# Reworking an antibody interface against a Gluconobacter protein

The starting design was an antibody Fv set against a carph-isopro domain-containing protein from Gluconobacter. Every structure and binding outcome here came from computational prediction, and none was measured in an assay.

Target sequence: MANNAEEIVEILGGPSKAARLVGVKPPSIMGWRYRGRIPTKRIPQIIEAAKRLDPPVHLEPNDFFQLEDVR

Starting design: VH: QVQLVQSGAEVKKPGASVKVSCKASGYTSTIDYFSWVRQAPGQGIEWMGWILFGFSIKNYAQKVQGRVTMTTDRSTSTAYMDLRSLRSDDTAVYYCARTPVVLQDDPNPSLREEVWGQGTTVTVSS VL: DVVMTQSPLSLPVTLGQPASISCRSSQSLLNSDGNTYLNWFQQRPGQSPRRLIYKASNRDSGVPDRFSGSGSGTDFTLKISRVEAEDVGFYYCMQILQAPYTFGGGTKVEIK

This is the structural model for those sequences.
């Protein structure tokens, strides 16, 4: 099932800023958003990238999976 | 520019719940932490948790884990902190604070402005 | 949890003289990005807290330049170069490197 790809990309500042922060090319970000899925092997990289925001954003692996009700 | 206005003072009995609101006004295009802290009478400041406004991402202090729920409502630009099973030692002034999240090299100083609400006094007494 | 220890608890100062407040953390506040996530707050009597300093040494917008933050690792200092009457109140350090975020116990600054 889809994970929180859209939410995560927006938290990283949108597609362009997320690409720069994570160190991937923009088409990768757009692919994640289109499919609604961040590759599981990218999760550690994104967690570390979010720590470089000001102030740091502390993501956990469970934040990358779609919750039944987003509240 | 951004202002936070909190709901009014509350008096509660032990075992009740309280829901404090924090309404943001002003223009923002940033991702925002909304943090909640409290300050018991004559005491220092205790962090309760944060939520990213409009997102599912949140973190609660262990001391209040299980009794607190933080939520946001994009349509009213309001953050909420709901504290349940109140005890007398929950008597405090509760503050919300908004902190924008930016890239380290963002040059605009207004994108970094942290703003605090005026505080909400919650008194828990039998 | 990261324990934040402030000293002194009470700091009487003479107007126009410098003041210095110390904060020590139980572990390093240096992040992998090379920044140190220690903030300083002022709380005037009857008011909400106000962030003065972020990332150990950066003044927030509108904060007078008589306030400065310094330090790294585990030892931090807030200095007021010349205390003014409006500087009366409590000062808190806070770490935001890891949850739970924690404050120091506070330092009361009062005039003489």
């Amino acid at each position: 099932m889809a994970n929180n790809a859209e939410e995560i990309v927006e938290i990283l500042g949108g597609p362009s800023k997320a690409a720069r922060l994570v160190g991937v090319k923009p088409p990768s970000i757009m692919g994640w958003r289109y499919r609604g899925r961040i590759p599981t092997k990218r999760i550690p990289q994104i967690i570390e990238a979010a720590k470089r925001l000001d102030p740091p954003v502390h993501l956990e692996p469970n934040d990358f999976f779609q919750l039944e009700d987003v509240r | 520019q951004v202002q936070l206005v909190q709901s009014g003072a509350e008096v509660k009995k032990p075992g009740a719940s309280v829901k404090v609101s924090c309404k943001a006004s002003g223009y923002t295009s940033t991702i925002d932490y909304f943090s909640w802290v409290r300050q018991a009478p004559g005491q220092g400041i205790e962090w309760m948790g944060w939520i990213l406004f409009g997102f599912s991402i949140k973190n609660y202090a262990q001391k209040v884990q299980g009794r607190v729920t933080m939520t946001t409502d994009r349509s009213t630009s309001t953050a909420y902190m709901d504290l349940r099973s109140l005890r007398s030692d929950d008597t405090a002034v509760y503050y919300c604070a908004r902190t924008p999240v930016v890239l380290q090299d963002d040059p605009n100083p207004s994108l970094r402005e942290e703003v605090w609400g005026q505080g909400t006094t919650v008194t828990v007494s039998s | 949890d990261v324990v934040m220890t402030q000293s002194p608890l009470s700091l009487p100062v003479t107007l126009g003289q410098p003041a210095s407040i110390s904060c020590r953390s139980s572990q390093s506040l240096l992040n992998s990005d090379g920044n140190t996530y220690l903030n300083w707050f002022q709380q005037r009597p009857g008011q909400s807290p106000r962030r003065l300093i972020y990332k150990a040494s950066n003044r927030d917008s509108g904060v007078p330049d008589r306030f400065s933050g310094s330090g790294s690792g585990t030892d931090f200092t807030l200095k007021i170069s010349r205390v003014e009457a409006e500087d009366v109140g409590f000062y808190y350090c806070m770490q935001i490197l890891q949850a739970p975020y924690t404050f120091g116990g506070g330092t009361k600054v009062e005039i003489k």

Residues are numbered sequentially along each chain, not by an antibody scheme. Heavy-chain CDR-H2 lay against the target helix bearing E7, E10 and I11. CDR-H3 ran along the target loop from L53 to V57 and reached the helix bearing K17. The light chain met the same loop around target D54, P56 and H58. Replacements were carried forward only when a variant became the running best.

## 1. Heavy-chain I57S

In CDR-H2, I57 rested against target I11, L59 and D63. With serine present, the predicted hold on the target loosened. Serine formed hydrogen bonds with target H58 and D63, but these apparently could not repay the lost nonpolar packing.

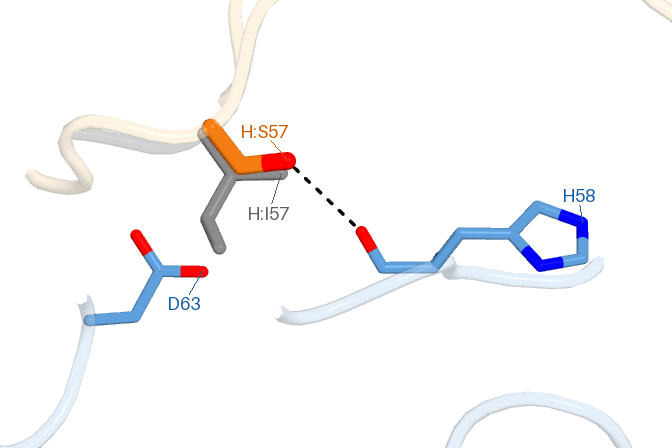
Heavy-chain I57S near target H58 and D63, with the old binder laid onto the new pose, the old side chain gray, the new orange and target residues blue. Dashes in these pictures mark polar contacts in a single prediction; the description keeps to bonds found in a majority of the models.

## 2. Heavy-chain L52Q and light-chain S32E

L52 in CDR-H2 leaned on target I11, while S32 in CDR-L1 grazed target E48. Predicted affinity declined sharply from the running best. Glutamine left I11, glutamate found no lasting partner, and light-chain contacts with target K51 and R52 disappeared. Lost hydrophobic contact or repulsion near E48 could have contributed.

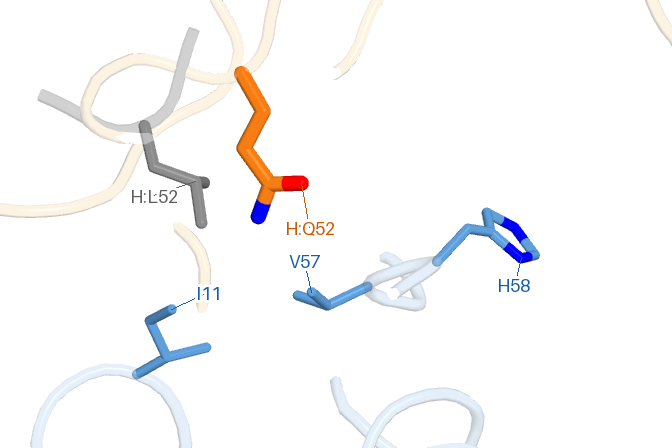
Heavy-chain L52Q with target I11, V57 and H58.

## 3. Heavy-chain V101W

V101 in CDR-H3 nestled against target L53 and V57. Against the running best, this variant lost heavily on predicted binding. Tryptophan could not be placed reliably, and its large ring system may not have fitted the space valine occupied.

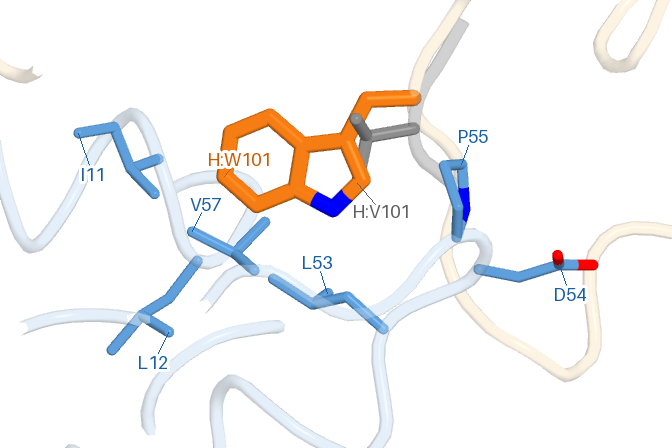
Heavy-chain V101W with target I11, L53 and V57.

## 4. Heavy-chain L52H

Histidine was tried in place of the leucine touching target I11, and modelled binding dropped steeply. Histidine still reached I11, and CDR-H3 even gained contacts, so the contacts did not explain the result. As with glutamine, a more polar side chain may have suited this hydrophobic spot poorly.

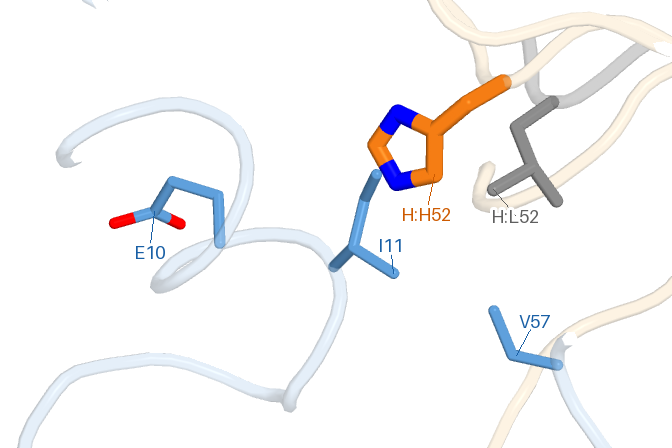
Heavy-chain L52H with target E10, I11 and V57.

## 5. Heavy-chain R112G and light-chain L97F

R112 in CDR-H3 formed a salt bridge with target D54, and the backbone of L97 in CDR-L3 hydrogen-bonded to target H58. With both replacements present, the predicted hold stayed about the same. Glycine gave up the bridge, while phenylalanine kept the backbone bond. The bridge may have been dispensable because light-chain K55 also paired with D54.

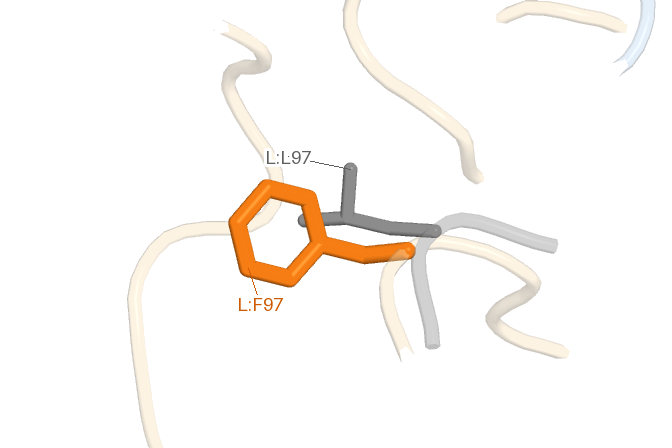
Light-chain L97F, with no target residue near enough to draw.

## 6. Heavy-chain V101G

This replacement removed the side chain lying against target L53 and V57. Computed affinity fell far below the running best. No dependable placement emerged for glycine, which probably left a gap and made the loop more flexible. Together with the tryptophan result, this suggested a site sensitive to size.

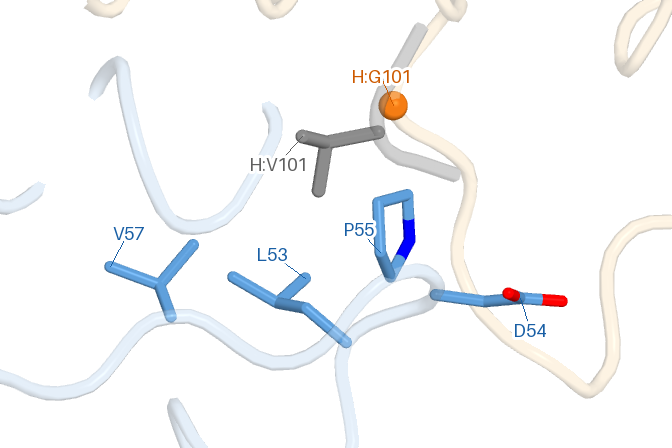
Heavy-chain V101G with target L53, D54, P55 and V57.

## 7. Heavy-chain S56R and T99Y

S56 in CDR-H2 hydrogen-bonded to target E7, and T99 in CDR-H3 touched target P55. Against the running best, the pair was predicted to lose on binding. Arginine made a salt bridge with E7 and tyrosine stayed on P55, so the contacts offered no clear cause. Either larger side chain might have crowded its surroundings.

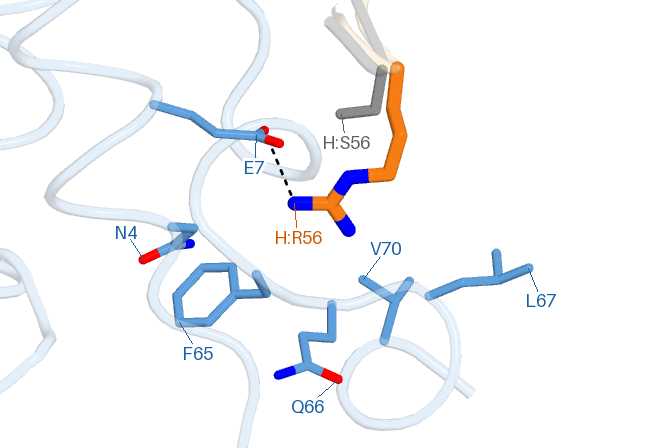
Heavy-chain S56R with target residues including N4, E7 and L67.

## 8. Heavy-chain L103F

L103 in CDR-H3 lay against target K17. When phenylalanine was tried, modelled binding rose, and this variant became the running best. The ring kept K17 and also reached target L21 and L53, while heavy-chain V102 settled against target D54. A broader hydrophobic face likely bridged the target's helix and loop better than leucine had.

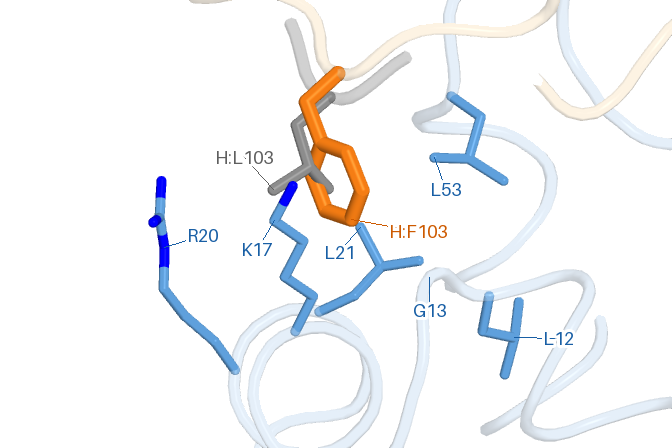
Heavy-chain L103F with target residues including K17, L21 and L53.

## 9. Heavy-chain S56T and Q104P

S56 hydrogen-bonded to target E7, while Q104 in CDR-H3 bonded to the backbone of target R52 and L53 and touched D54. With both replacements, the predicted hold was essentially unchanged. Threonine preserved the E7 bonds and added packing there. Proline traded glutamine's bonds for contact with target L21, and heavy-chain F103 shifted from L21 to target L12 and G13. Gains and losses may have cancelled.

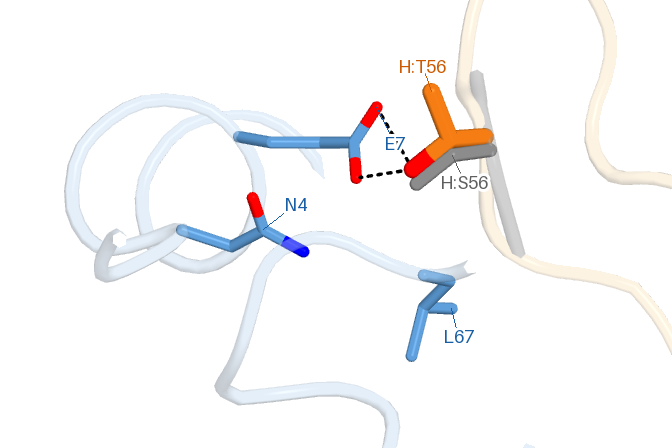
Heavy-chain S56T with target N4, E7 and L67.

## 10. Light-chain I96Y

I96 in CDR-L3 hydrogen-bonded to target H58 through its backbone. Predicted affinity declined from the running best. Tyrosine kept that bond and added contact with target P55 and P56, but heavy-chain I31 came away from target I11. The bulkier ring may have shifted the fit elsewhere, though the contacts gave no firm explanation.

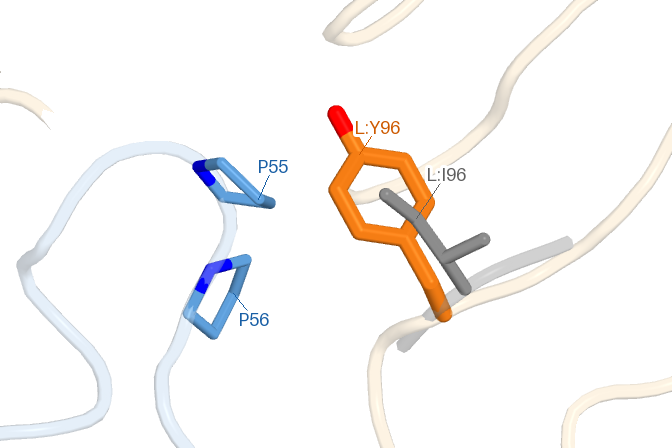
Light-chain I96Y with target P55 and P56.

## 11. Heavy-chain Y33L and Q104H

Y33 in CDR-H1 pressed on target P55 and V57 and hydrogen-bonded to the backbone of P56. Q104 engaged target R52, L53 and D54. Against the running best, the pair roughly tied on predicted binding. Leucine only brushed P55, and histidine made no stable contact. New packing, including heavy-chain W50 against target H58, may have compensated.

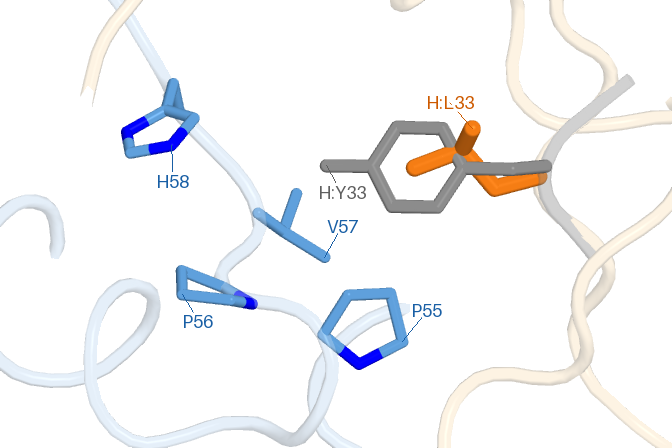
Heavy-chain Y33L with target P55, P56, V57 and H58.

## 12. Heavy-chain F55R and F103W

F55 in CDR-H2 covered target E7, E10 and I11, and F103 spanned target K17, L21 and L53. When the pair was tried, modelled binding dropped. Arginine retained only E7, forming no salt bridge despite the nearby acids, while tryptophan exchanged L53 for target R20. Either retreat from a hydrophobic partner could have been responsible.

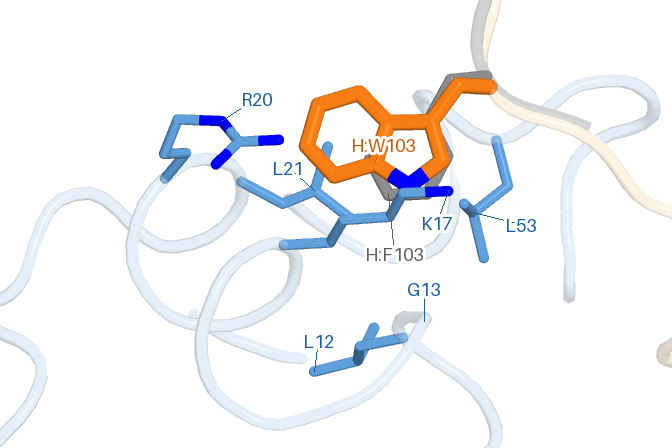
Heavy-chain F103W with target residues including K17, R20, L21 and L53.

## 13. Heavy-chain P100K and V101R

In CDR-H3, P100 skimmed target D54 and P55, and V101 sat against target L53 and V57. With both replacements present, the predicted hold loosened greatly. Lysine scarcely reached P55. Arginine left valine's partners to touch P55 and bond to the backbone of target I11, and neighboring loop residues lost contacts. Charge at a hydrophobic site, loss of proline's rigidity, or both were plausible causes.

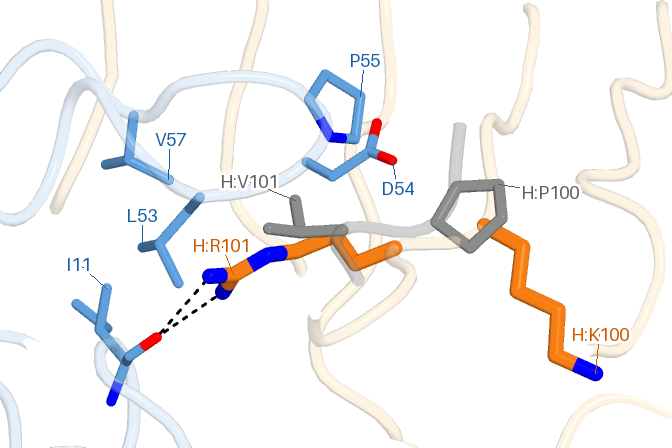
Heavy-chain P100K and V101R with target I11, L53, D54, P55 and V57.

## 14. Heavy-chain F55P

The F55 ring lay across target E7, E10 and I11. Computed affinity showed a large decline from the running best. Proline reached only I11, and hydrogen bonds to target H58 and E60 vanished elsewhere, although heavy-chain R74 gained a salt bridge with E10. Proline probably covered too little of the helix and may have distorted CDR-H2.

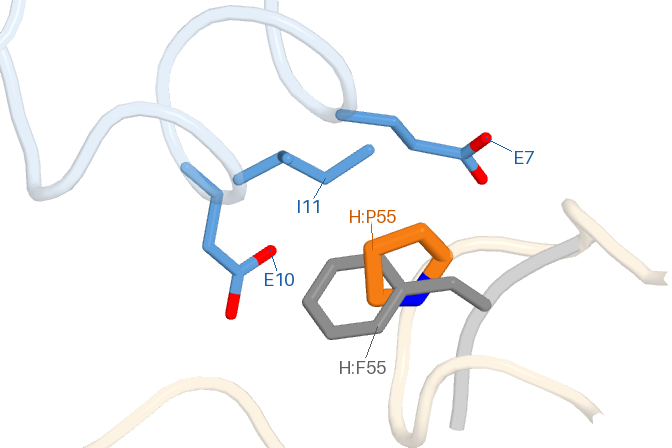
Heavy-chain F55P with target E7, E10 and I11.

## 15. Heavy-chain Y33L and light-chain L97T

Y33 engaged target P55, P56 and V57, while L97 now made only glancing contact with target H58. The pair won on predicted binding and joined heavy-chain L103F in the running best. Both new residues touched the target only lightly. However, light-chain I96 and A99 gained packing against target P56 and H58 respectively, and heavy-chain F103 reached target L12. The benefit may have come from neighbors settling closer, and neither replacement could be credited alone.

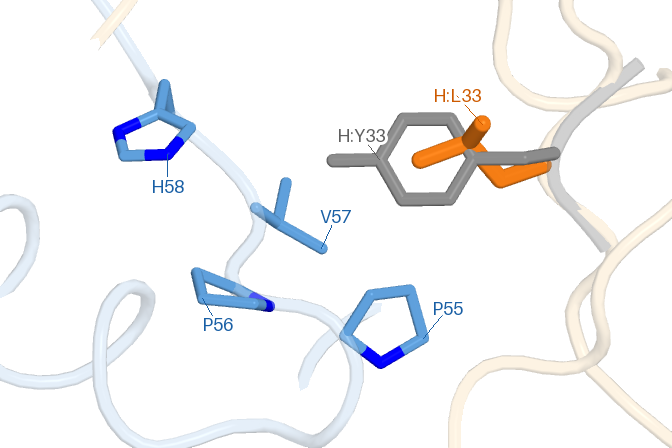
Heavy-chain Y33L beside the target stretch from P55 to H58.

## 16. Light-chain S32T and A99S

S32 grazed target E48, and A99 in CDR-L3 rested on target H58. When these replacements were tried, modelled binding held about steady. Both positions kept their contacts, although light-chain I96 and Y101 lost interactions with target P56. Such modest changes in side-chain size seemed to be tolerated here.

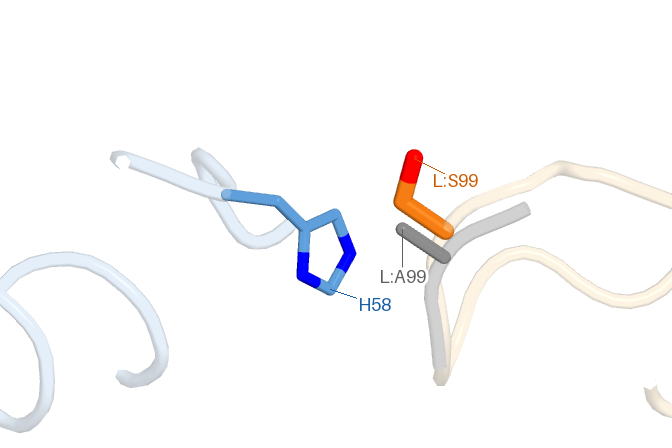
Light-chain A99S with target H58.

## 17. Heavy-chain I31V and light-chain P100Q

I31 in CDR-H1 by now only brushed target E10 and I11, and P100 in CDR-L3 had no persistent target contact. With both replacements present, the predicted hold tightened, giving a new running best. Valine remained peripheral, glutamine found no partner, and light-chain Y101 lost contact with target P56 and H58. The contacts did not explain the gain or show which replacement mattered.

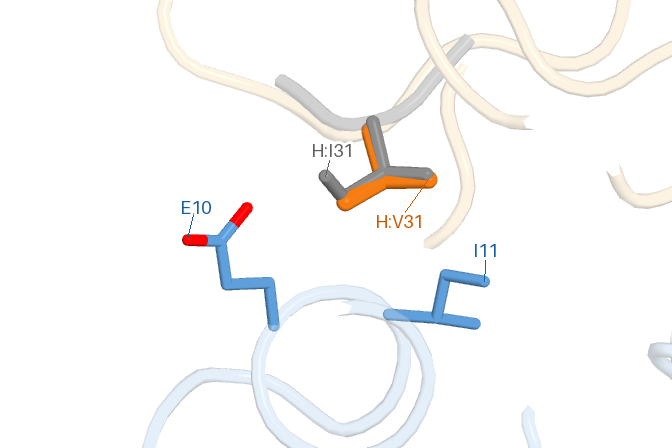
Heavy-chain I31V with target E10 and I11.

## The final design and what the target favored

Variant 17 was the overall best, with predicted binding far better than the start. It carried heavy-chain I31V, Y33L and L103F, and light-chain L97T and P100Q.

Final design: VH: QVQLVQSGAEVKKPGASVKVSCKASGYTSTVDLFSWVRQAPGQGIEWMGWILFGFSIKNYAQKVQGRVTMTTDRSTSTAYMDLRSLRSDDTAVYYCARTPVVFQDDPNPSLREEVWGQGTTVTVSS VL: DVVMTQSPLSLPVTLGQPASISCRSSQSLLNSDGNTYLNWFQQRPGQSPRRLIYKASNRDSGVPDRFSGSGSGTDFTLKISRVEAEDVGFYYCMQITQAQYTFGGGTKVEIK

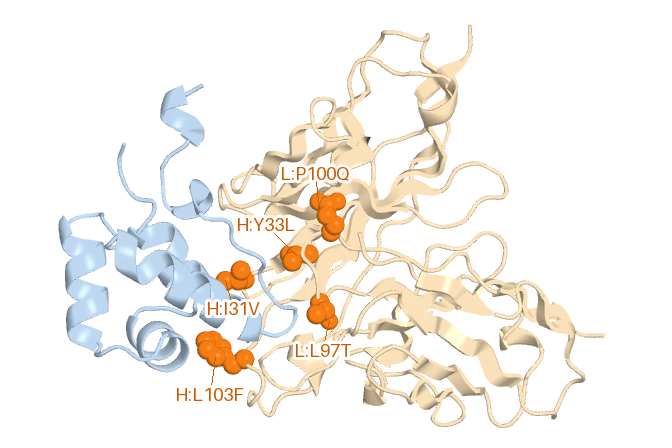
The whole final complex, with the target pale blue, the binder pale orange and side chains that differ from the start as orange spheres.

The predictions favored hydrophobic heavy-chain side chains of the right size. L52, F55 and I57 gathered around target I11, compact V101 fitted against target L53 and V57, and aromatic F103 spread across target L12, G13, K17, L21 and L53. L103F was the only improvement isolated to a single replacement.

Around that core, the favored design kept a small hydroxyl side chain at heavy-chain position 56 for target E7. Target D54 met the backbone of heavy-chain V102 and the positive charges of light-chain K55 and heavy-chain R112, while light-chain Y37, I96 and A99 lined the target loop at P55, P56 and H58. Heavy-chain Y33, Q104 and R112 appeared replaceable, at least in the pairs tried.

The predictions argued against polar replacements at heavy-chain 52 and 57, glycine or tryptophan at heavy-chain 101, proline at heavy-chain 55 and tyrosine at light-chain 96. Arginine at heavy-chain 55, 56 or 101 was also suspect, though tried only in pairs. Overall, they favored preserving close nonpolar packing over trading it for new hydrogen bonds or salt bridges.